Mutations in a minibinder against the bleomycin resistance protein

The target is the bleomycin resistance protein from Bacillales.

Target sequence: MKMIAAIPRFPVSLIQESILFYHKMGFEIVYSDSEYAILSMDKVEIHLFKWSETEGISKLVAQSCRIHVKKVEQFYEKYKDMNIIHPNGVLTRQNWGELDFTIIDLDNNAINFFQ

Starting binder sequence: DVLREIERLDVLSRRLIRKFLRWPSGLAFDEDVTDDDIQPDITLTSAEVNDAGNTYYLNYRVRYDGEAFEIELEFDDGVAIQLEYEIVPLQ

Backbone model:
Amino acid sequence: MKMIAAIPRFPVSLIQESILFYHKMGFEIVYSDSEYAILSMDKVEIHLFKWSETEGISKLVAQSCRIHVKKVEQFYEKYKDMNIIHPNGVLTRQNWGELDFTIIDLDNNAINFFQ
Amino acid sequence: DVLREIERLDVLSRRLIRKFLRWPSGLAFDEDVTDDDIQPDITLTSAEVNDAGNTYYLNYRVRYDGEAFEIELEFDDGVAIQLEYEIVPLQ
Repeated sequence: MKMIAAIPRFPVSLIQESILFYHKMGFEIVYSDSEYAILSMDKVEIHLFKWSETEGISKLVAQSCRIHVKKVEQFYEKYKDMNIIHPNGVLTRQNWGELDFTIIDLDNNAINFFQ
Repeated sequence: DVLREIERLDVLSRRLIRKFLRWPSGLAFDEDVTDDDIQPDITLTSAEVNDAGNTYYLNYRVRYDGEAFEIELEFDDGVAIQLEYEIVPLQ
């Protein structure tokens, strides 16, 4: 028995708008329709599913994940120019030695990039 | 210009189709396997552009690993925003 990967799934209101957002970050589609998208960059996959507030459906809150990267400063400079850095998530050296930052997407989902 | 864009998007589409075909197998996480290791038979069957000139639709017949697919890619200003497929009979 072997686990292979963990794949975050993010709720979004408009699949194609989120595809364009993540494309600017360097992700590309693997598959997409009006309800679902599979995005990849290098060996990282992110799934998007359409979610809208409707009567009788439990509120689904924004999700988050962490992505381990190399050259985290270069990612930070690229994404800072897009104005998507979380105000409390600027590039910071943590006490345990990790260097990380956080971005926010169009639907308030968060990605923490760390090295 | 339209023909040049179709040629560029066709190259991109064929790469994206290989990535799509790799996804069901879990090969995306294997460092020793690349999209070039996936060798499907891909035929462009149609290419269309909308009246505004910014949206392209490329359709393909694809045969891979004993299955046949019809695949449509939609591009918005050169960015792939939709890939839909249908499994079809081989004959």

Every structure and every change in binding described here is a prediction, and none has been measured.

1. With R15Y and K19Q, in the binder's first helix, predicted affinity falls steeply. In the parent sequence, Arg15 and Lys19 both form salt bridges with target Glu28, and Lys19 also lies against target Val30 and hydrogen-bonds to Ser40. The mutant cannot be placed reliably on the target. Removing both positive charges beside Glu28 is a likely cause, though their separate contributions are unknown.

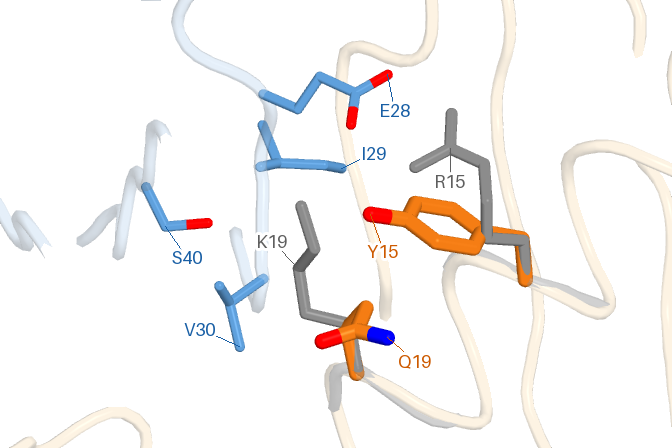
R15Y and K19Q overlaid on the parent's pose, with old side chains in gray, new ones in orange, and target Glu28, Ile29, Val30 and Ser40 in blue. Dashes in these pictures mark polar contacts in a single prediction; the description keeps to bonds found in a majority of the models.

2. The mutant carrying E74L and I81P is predicted to bind far more weakly, with no dependable bound structure. Binder Glu74 only grazes target Gln16, whereas Ile81, in the fourth strand, rests against target Gln16 and Leu20 and makes a backbone hydrogen bond to Ser32. Proline lacks an amide hydrogen and distorts strands, making it the likelier culprit.

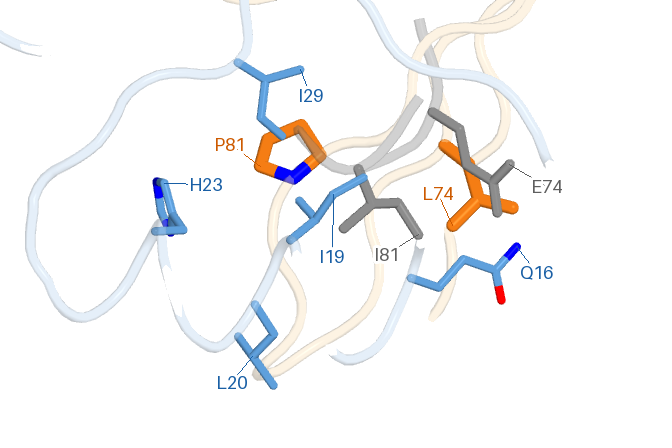
I81P and E74L near target Gln16, Ile19, Leu20, His23 and Ile29.

3. L16I leaves predicted affinity about where it was and is not kept. This helix residue retains its contact with target Glu28 and adds Ile29. However, binder Lys19 loses its links to target Glu28 and Ser40, and binder Glu31 its salt bridge to target Lys43, so gains and losses may cancel.

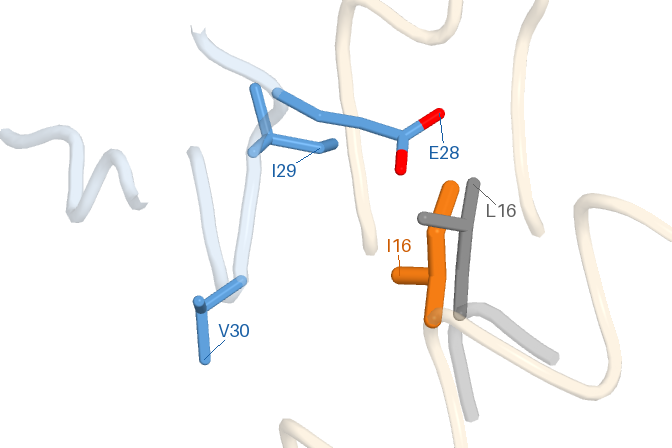
L16I beside target Glu28, Ile29 and Val30.

4. L83F, in the fourth strand, is expected to hurt. Like leucine, phenylalanine meets target Tyr31 and pairs its backbone with Ser32, to which it even adds a hydrogen bond. Nearby, though, binder Ala80 parts from target Ile29 and binder Gln82 from target Asp33, suggesting that the larger ring shifts the strand.

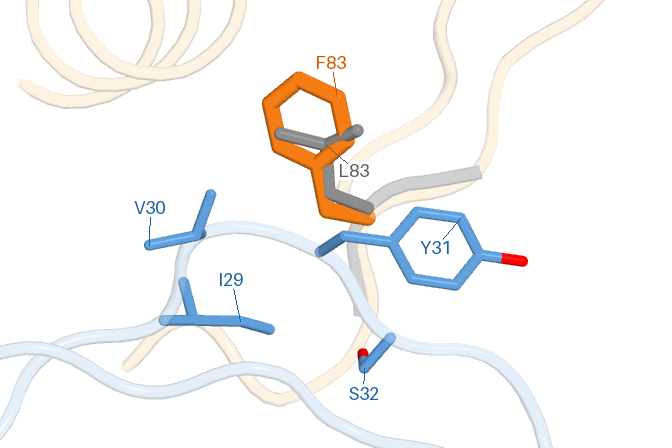
L83F alongside the target strand from Ile29 to Ser32.

5. Predicted affinity falls with F20A. The helix gives up an aromatic contact with target Tyr31, and the small alanine touches Val30 instead. Binder Leu83 gains contacts, while Lys19, Ala80 and Gln82 lose some. The ring probably provides a fit against Tyr31 that a methyl group cannot replace.

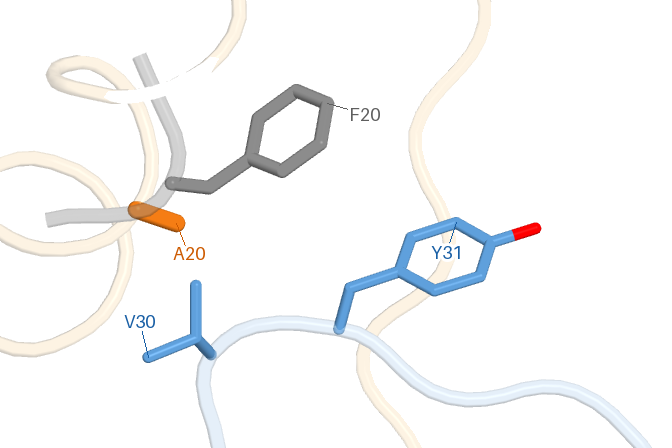
F20A next to target Val30 and Tyr31.

6. When F29Y and Y57V are made together, predicted affinity rises, and the mutant becomes the parent sequence. In a binder loop, Phe29 covers target Ile4, Ala5 and Ile7. Tyrosine keeps the Ile4 contact and hydrogen-bonds to target Glu45, presumably through its hydroxyl. That bond is a plausible explanation, since binder position 57 makes no lasting target contact, but neither mutation is tested alone.

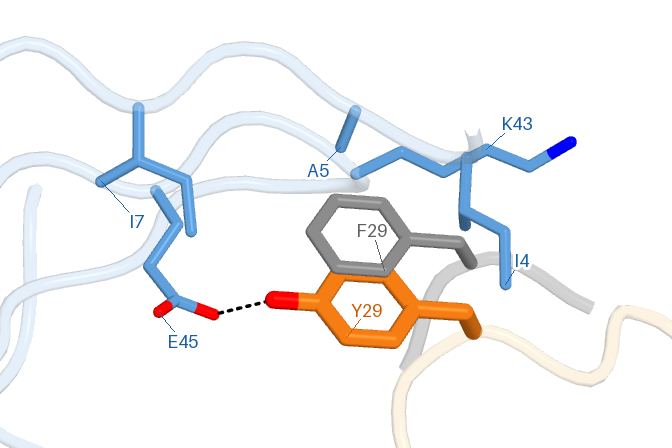
F29Y among target Ile4, Ala5, Ile7, Lys43 and Glu45.

7. L3A with D76Y is expected to help, and both are carried forward. On the binder's third strand, Asp76 scarcely reaches target Leu20, whereas Tyr76 settles against it. An aromatic ring should suit this nonpolar helix residue better than a carboxylate does. Binder position 3 stays out of the interface, although an indirect contribution remains possible.

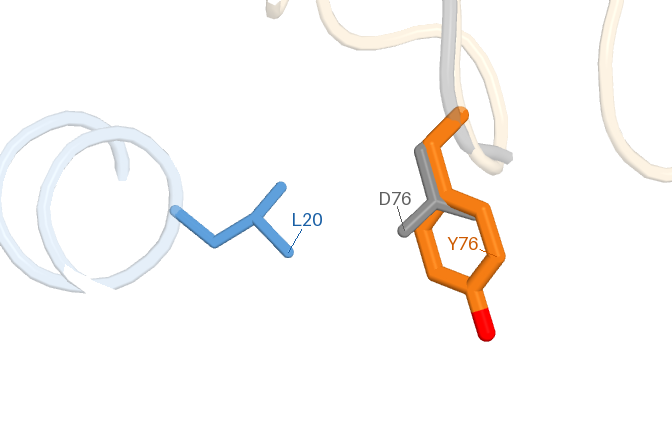
D76Y beside target Leu20.

8. Combining Y29Q and E84R gives a mutant predicted to bind more weakly. Binder residue 29 trades its contacts with target Ile4 and Glu45 for one with Lys43. Arg84 removes the clash of negative charges between binder Glu84 and target Asp33, but forms no salt bridge and merely brushes target Ser32. Any relief from repulsion seems too small to repay the lost contacts.

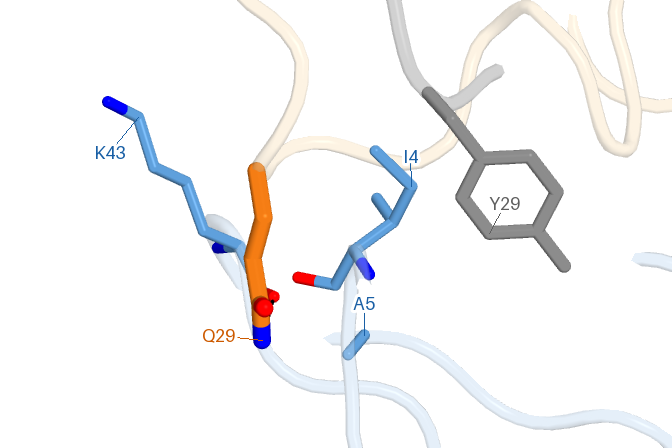
Y29Q near target Ile4, Ala5 and Lys43, with the parent overlaid on the mutant's pose.

9. A28D is predicted to be neutral and is not retained. Where alanine has no regular partner, aspartate forms a salt bridge with target Lys2 and touches Ile4, and binder Leu27 and Asp30 also gain contacts. Meanwhile binder Tyr29 lets go of target Ile4 and Glu45. The loop appears to exchange one grip for another of similar worth.

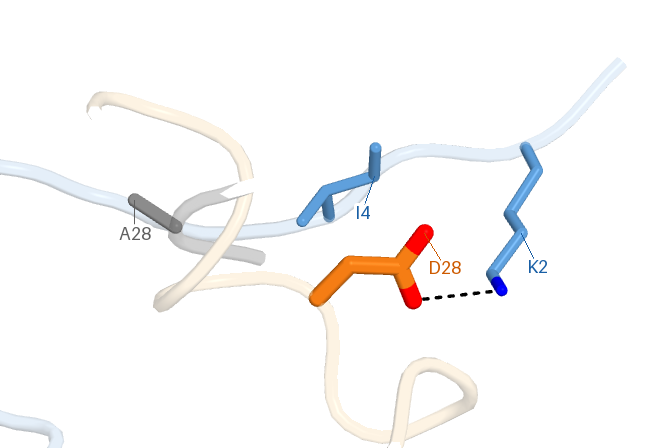
A28D near target Lys2 and Ile4, with the parent overlaid on the mutant's pose.

10. V79Q and E84H together are expected to hurt severely. Binder Val79 sits against target Leu20 and His23; glutamine hydrogen-bonds to His23 but abandons Leu20. Residue 84 leaves target Asp33, and binder Trp23 loses its hydrogen bond to target Glu45. A polar group may be a poor substitute for valine here, although E84H could share the blame.

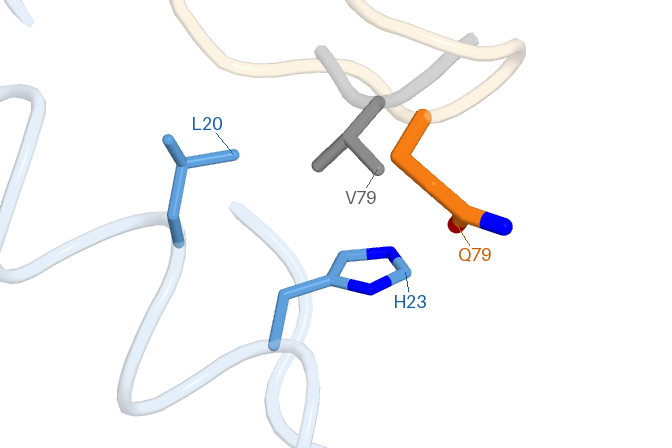
V79Q facing target Leu20 and His23.

11. With Y29L and L83I, predicted affinity falls. Binder Leu29 cannot supply tyrosine's hydrogen bond to target Glu45 and hardly reaches Ile4. Binder Ile83 preserves the backbone pairing with target Ser32 and adds a contact with target Ile29, so the loop mutation looks the more costly of the two.

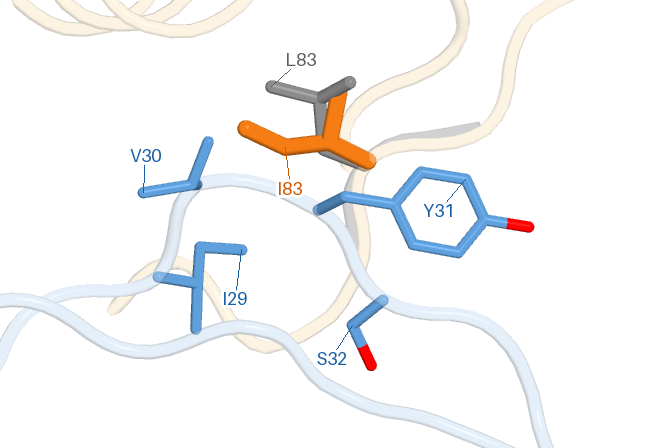
L83I along target Ile29, Val30, Tyr31 and Ser32.

12. The I81M mutant is predicted to bind more weakly. Methionine keeps the contacts with target Gln16, Leu20 and Ser32 and extends to Ile19, so the contacts do not explain the loss. Isoleucine, which is less flexible and favors strands, may simply hold this segment in shape better.

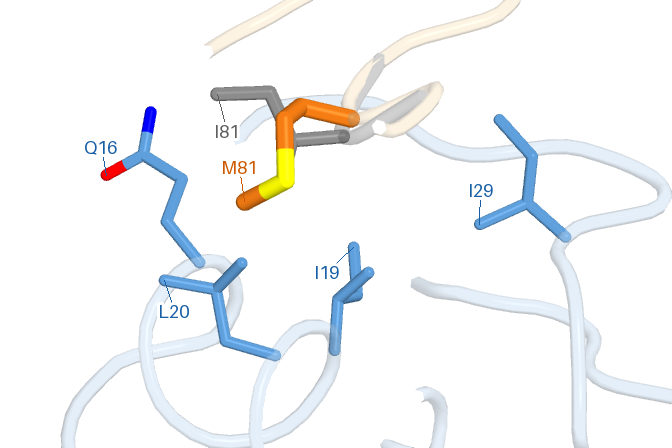
I81M among target Gln16, Ile19, Leu20 and Ile29.

13. P24Y yields a mutant predicted to bind more tightly, which becomes the parent sequence. Neither residue has a persistent target contact. Elsewhere, binder Tyr29 gains packing against target Glu45, while binder Lys19 loses its salt bridge to target Glu28. These shifts offer no clear explanation; removing proline may ease the end of the helix and reposition the following loop.

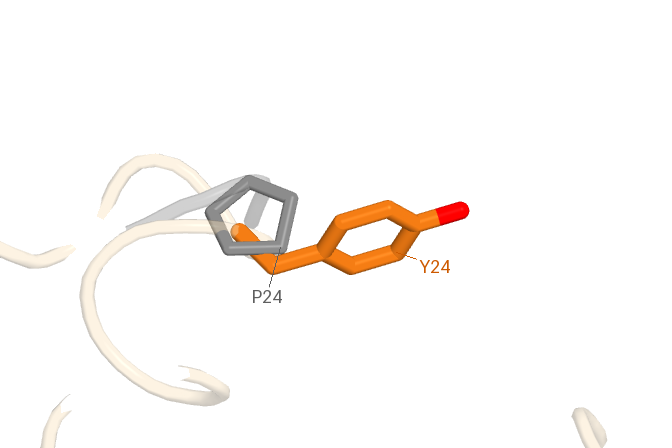
P24Y, with no target residue near enough to be drawn.

14. Predicted affinity holds steady with E31D, and the parent sequence stands. In the binder loop, Glu31 now only skims target Lys43, while the shorter aspartate forms a salt bridge with it. An ion pair on a loop may gain little over the same charges surrounded by water.

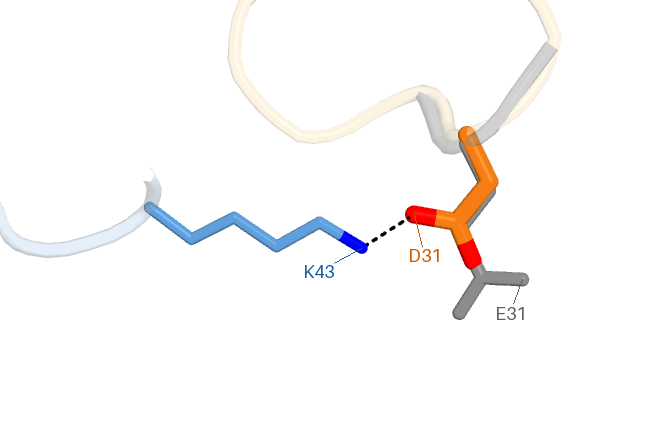
E31D beside target Lys43.

15. E74L with Y85R is expected to make little difference, and neither is kept. Binder position 74 remains at the fringe of target Gln16, and Arg85 largely gives up tyrosine's contact with target Tyr31. The binder's Ala80 and Ile81 lose contacts as Leu16 gains one and Lys19 recovers its salt bridge, perhaps in compensation. The tolerance of Leu74 here also points to proline as the problem in mutant 2.

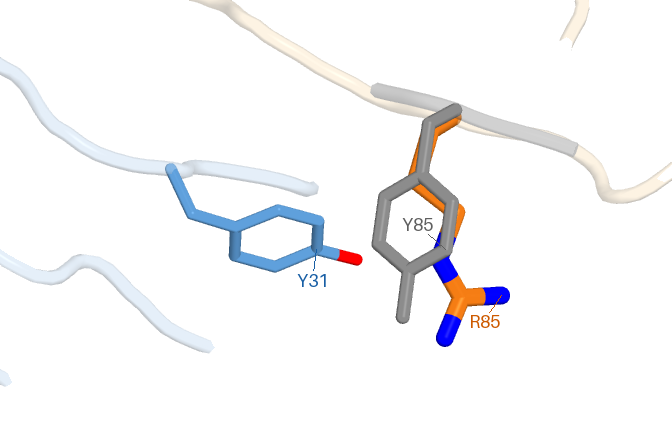
Y85R next to target Tyr31.

16. Y29M and E74Q leave predicted affinity essentially unchanged and are not adopted. Methionine lies against target Ile4, Ala5 and Glu45, but lacks tyrosine's Ile7 contact and its hydrogen bond to Glu45. Binder Gln74 stays marginal to target Gln16. The hydrogen bond thus appears dispensable when a side chain covers enough of this patch.

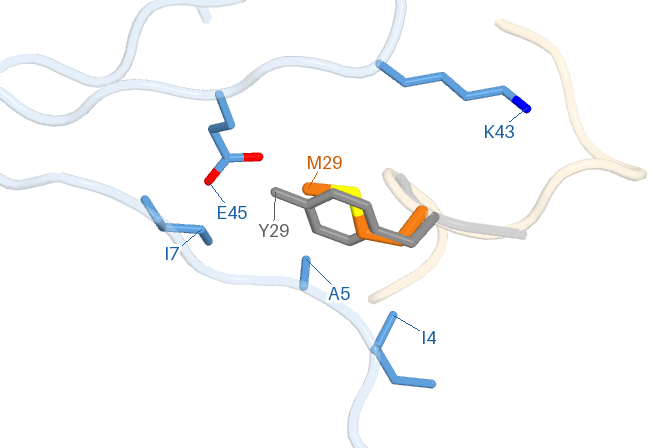
Y29M among target Ile4, Ala5, Ile7, Lys43 and Glu45.

The best design is mutant 13, which carries L3A, P24Y, F29Y, Y57V and D76Y. It is predicted to bind far more tightly than the starting binder, through a confidently modelled interface.

Final binder sequence: DVAREIERLDVLSRRLIRKFLRWYSGLAYDEDVTDDDIQPDITLTSAEVNDAGNTYVLNYRVRYDGEAFEIELEFYDGVAIQLEYEIVPLQ

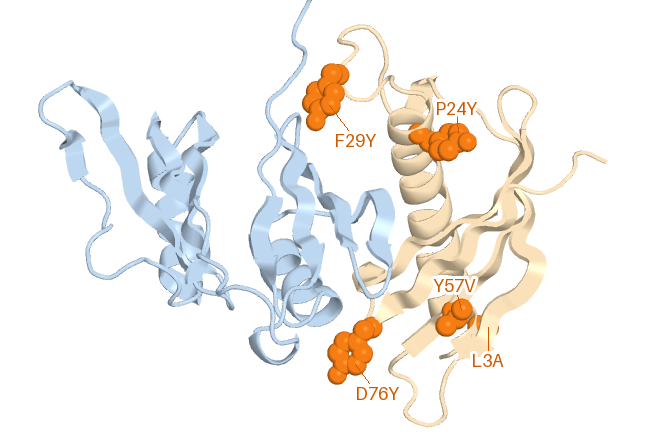
The final complex, with the target in pale blue, the binder in pale orange and side chains that differ from the start as orange spheres.

The predictions favor a binder whose fourth strand hydrogen-bonds to target Ser32 through the backbone at positions 81 and 83, while Tyr76, Val79 and Ile81 present nonpolar surfaces to target Leu20. On the binder's helix, they favor an aromatic ring at 20 against target Tyr31 and positive charge near target Glu28, where Arg15 makes the final salt bridge. Binder Trp23, never mutated, spans target Val30, Ile38 and Glu45. Loop position 29 appears to need a side chain that covers the patch around target Ile4, as tyrosine and methionine do, and position 24 does better with tyrosine than proline.

The predictions argue against alanine at binder position 20, methionine at 81 and phenylalanine at 83. With less certainty, since the mutations come in pairs, they also discourage proline at 81, glutamine at 79, glutamine or leucine at 29, and neutralizing both 15 and 19. Extra salt bridges from the loop bring no predicted gain, and neither mutant that replaces Glu84 improves on its parent, despite the like charge on target Asp33.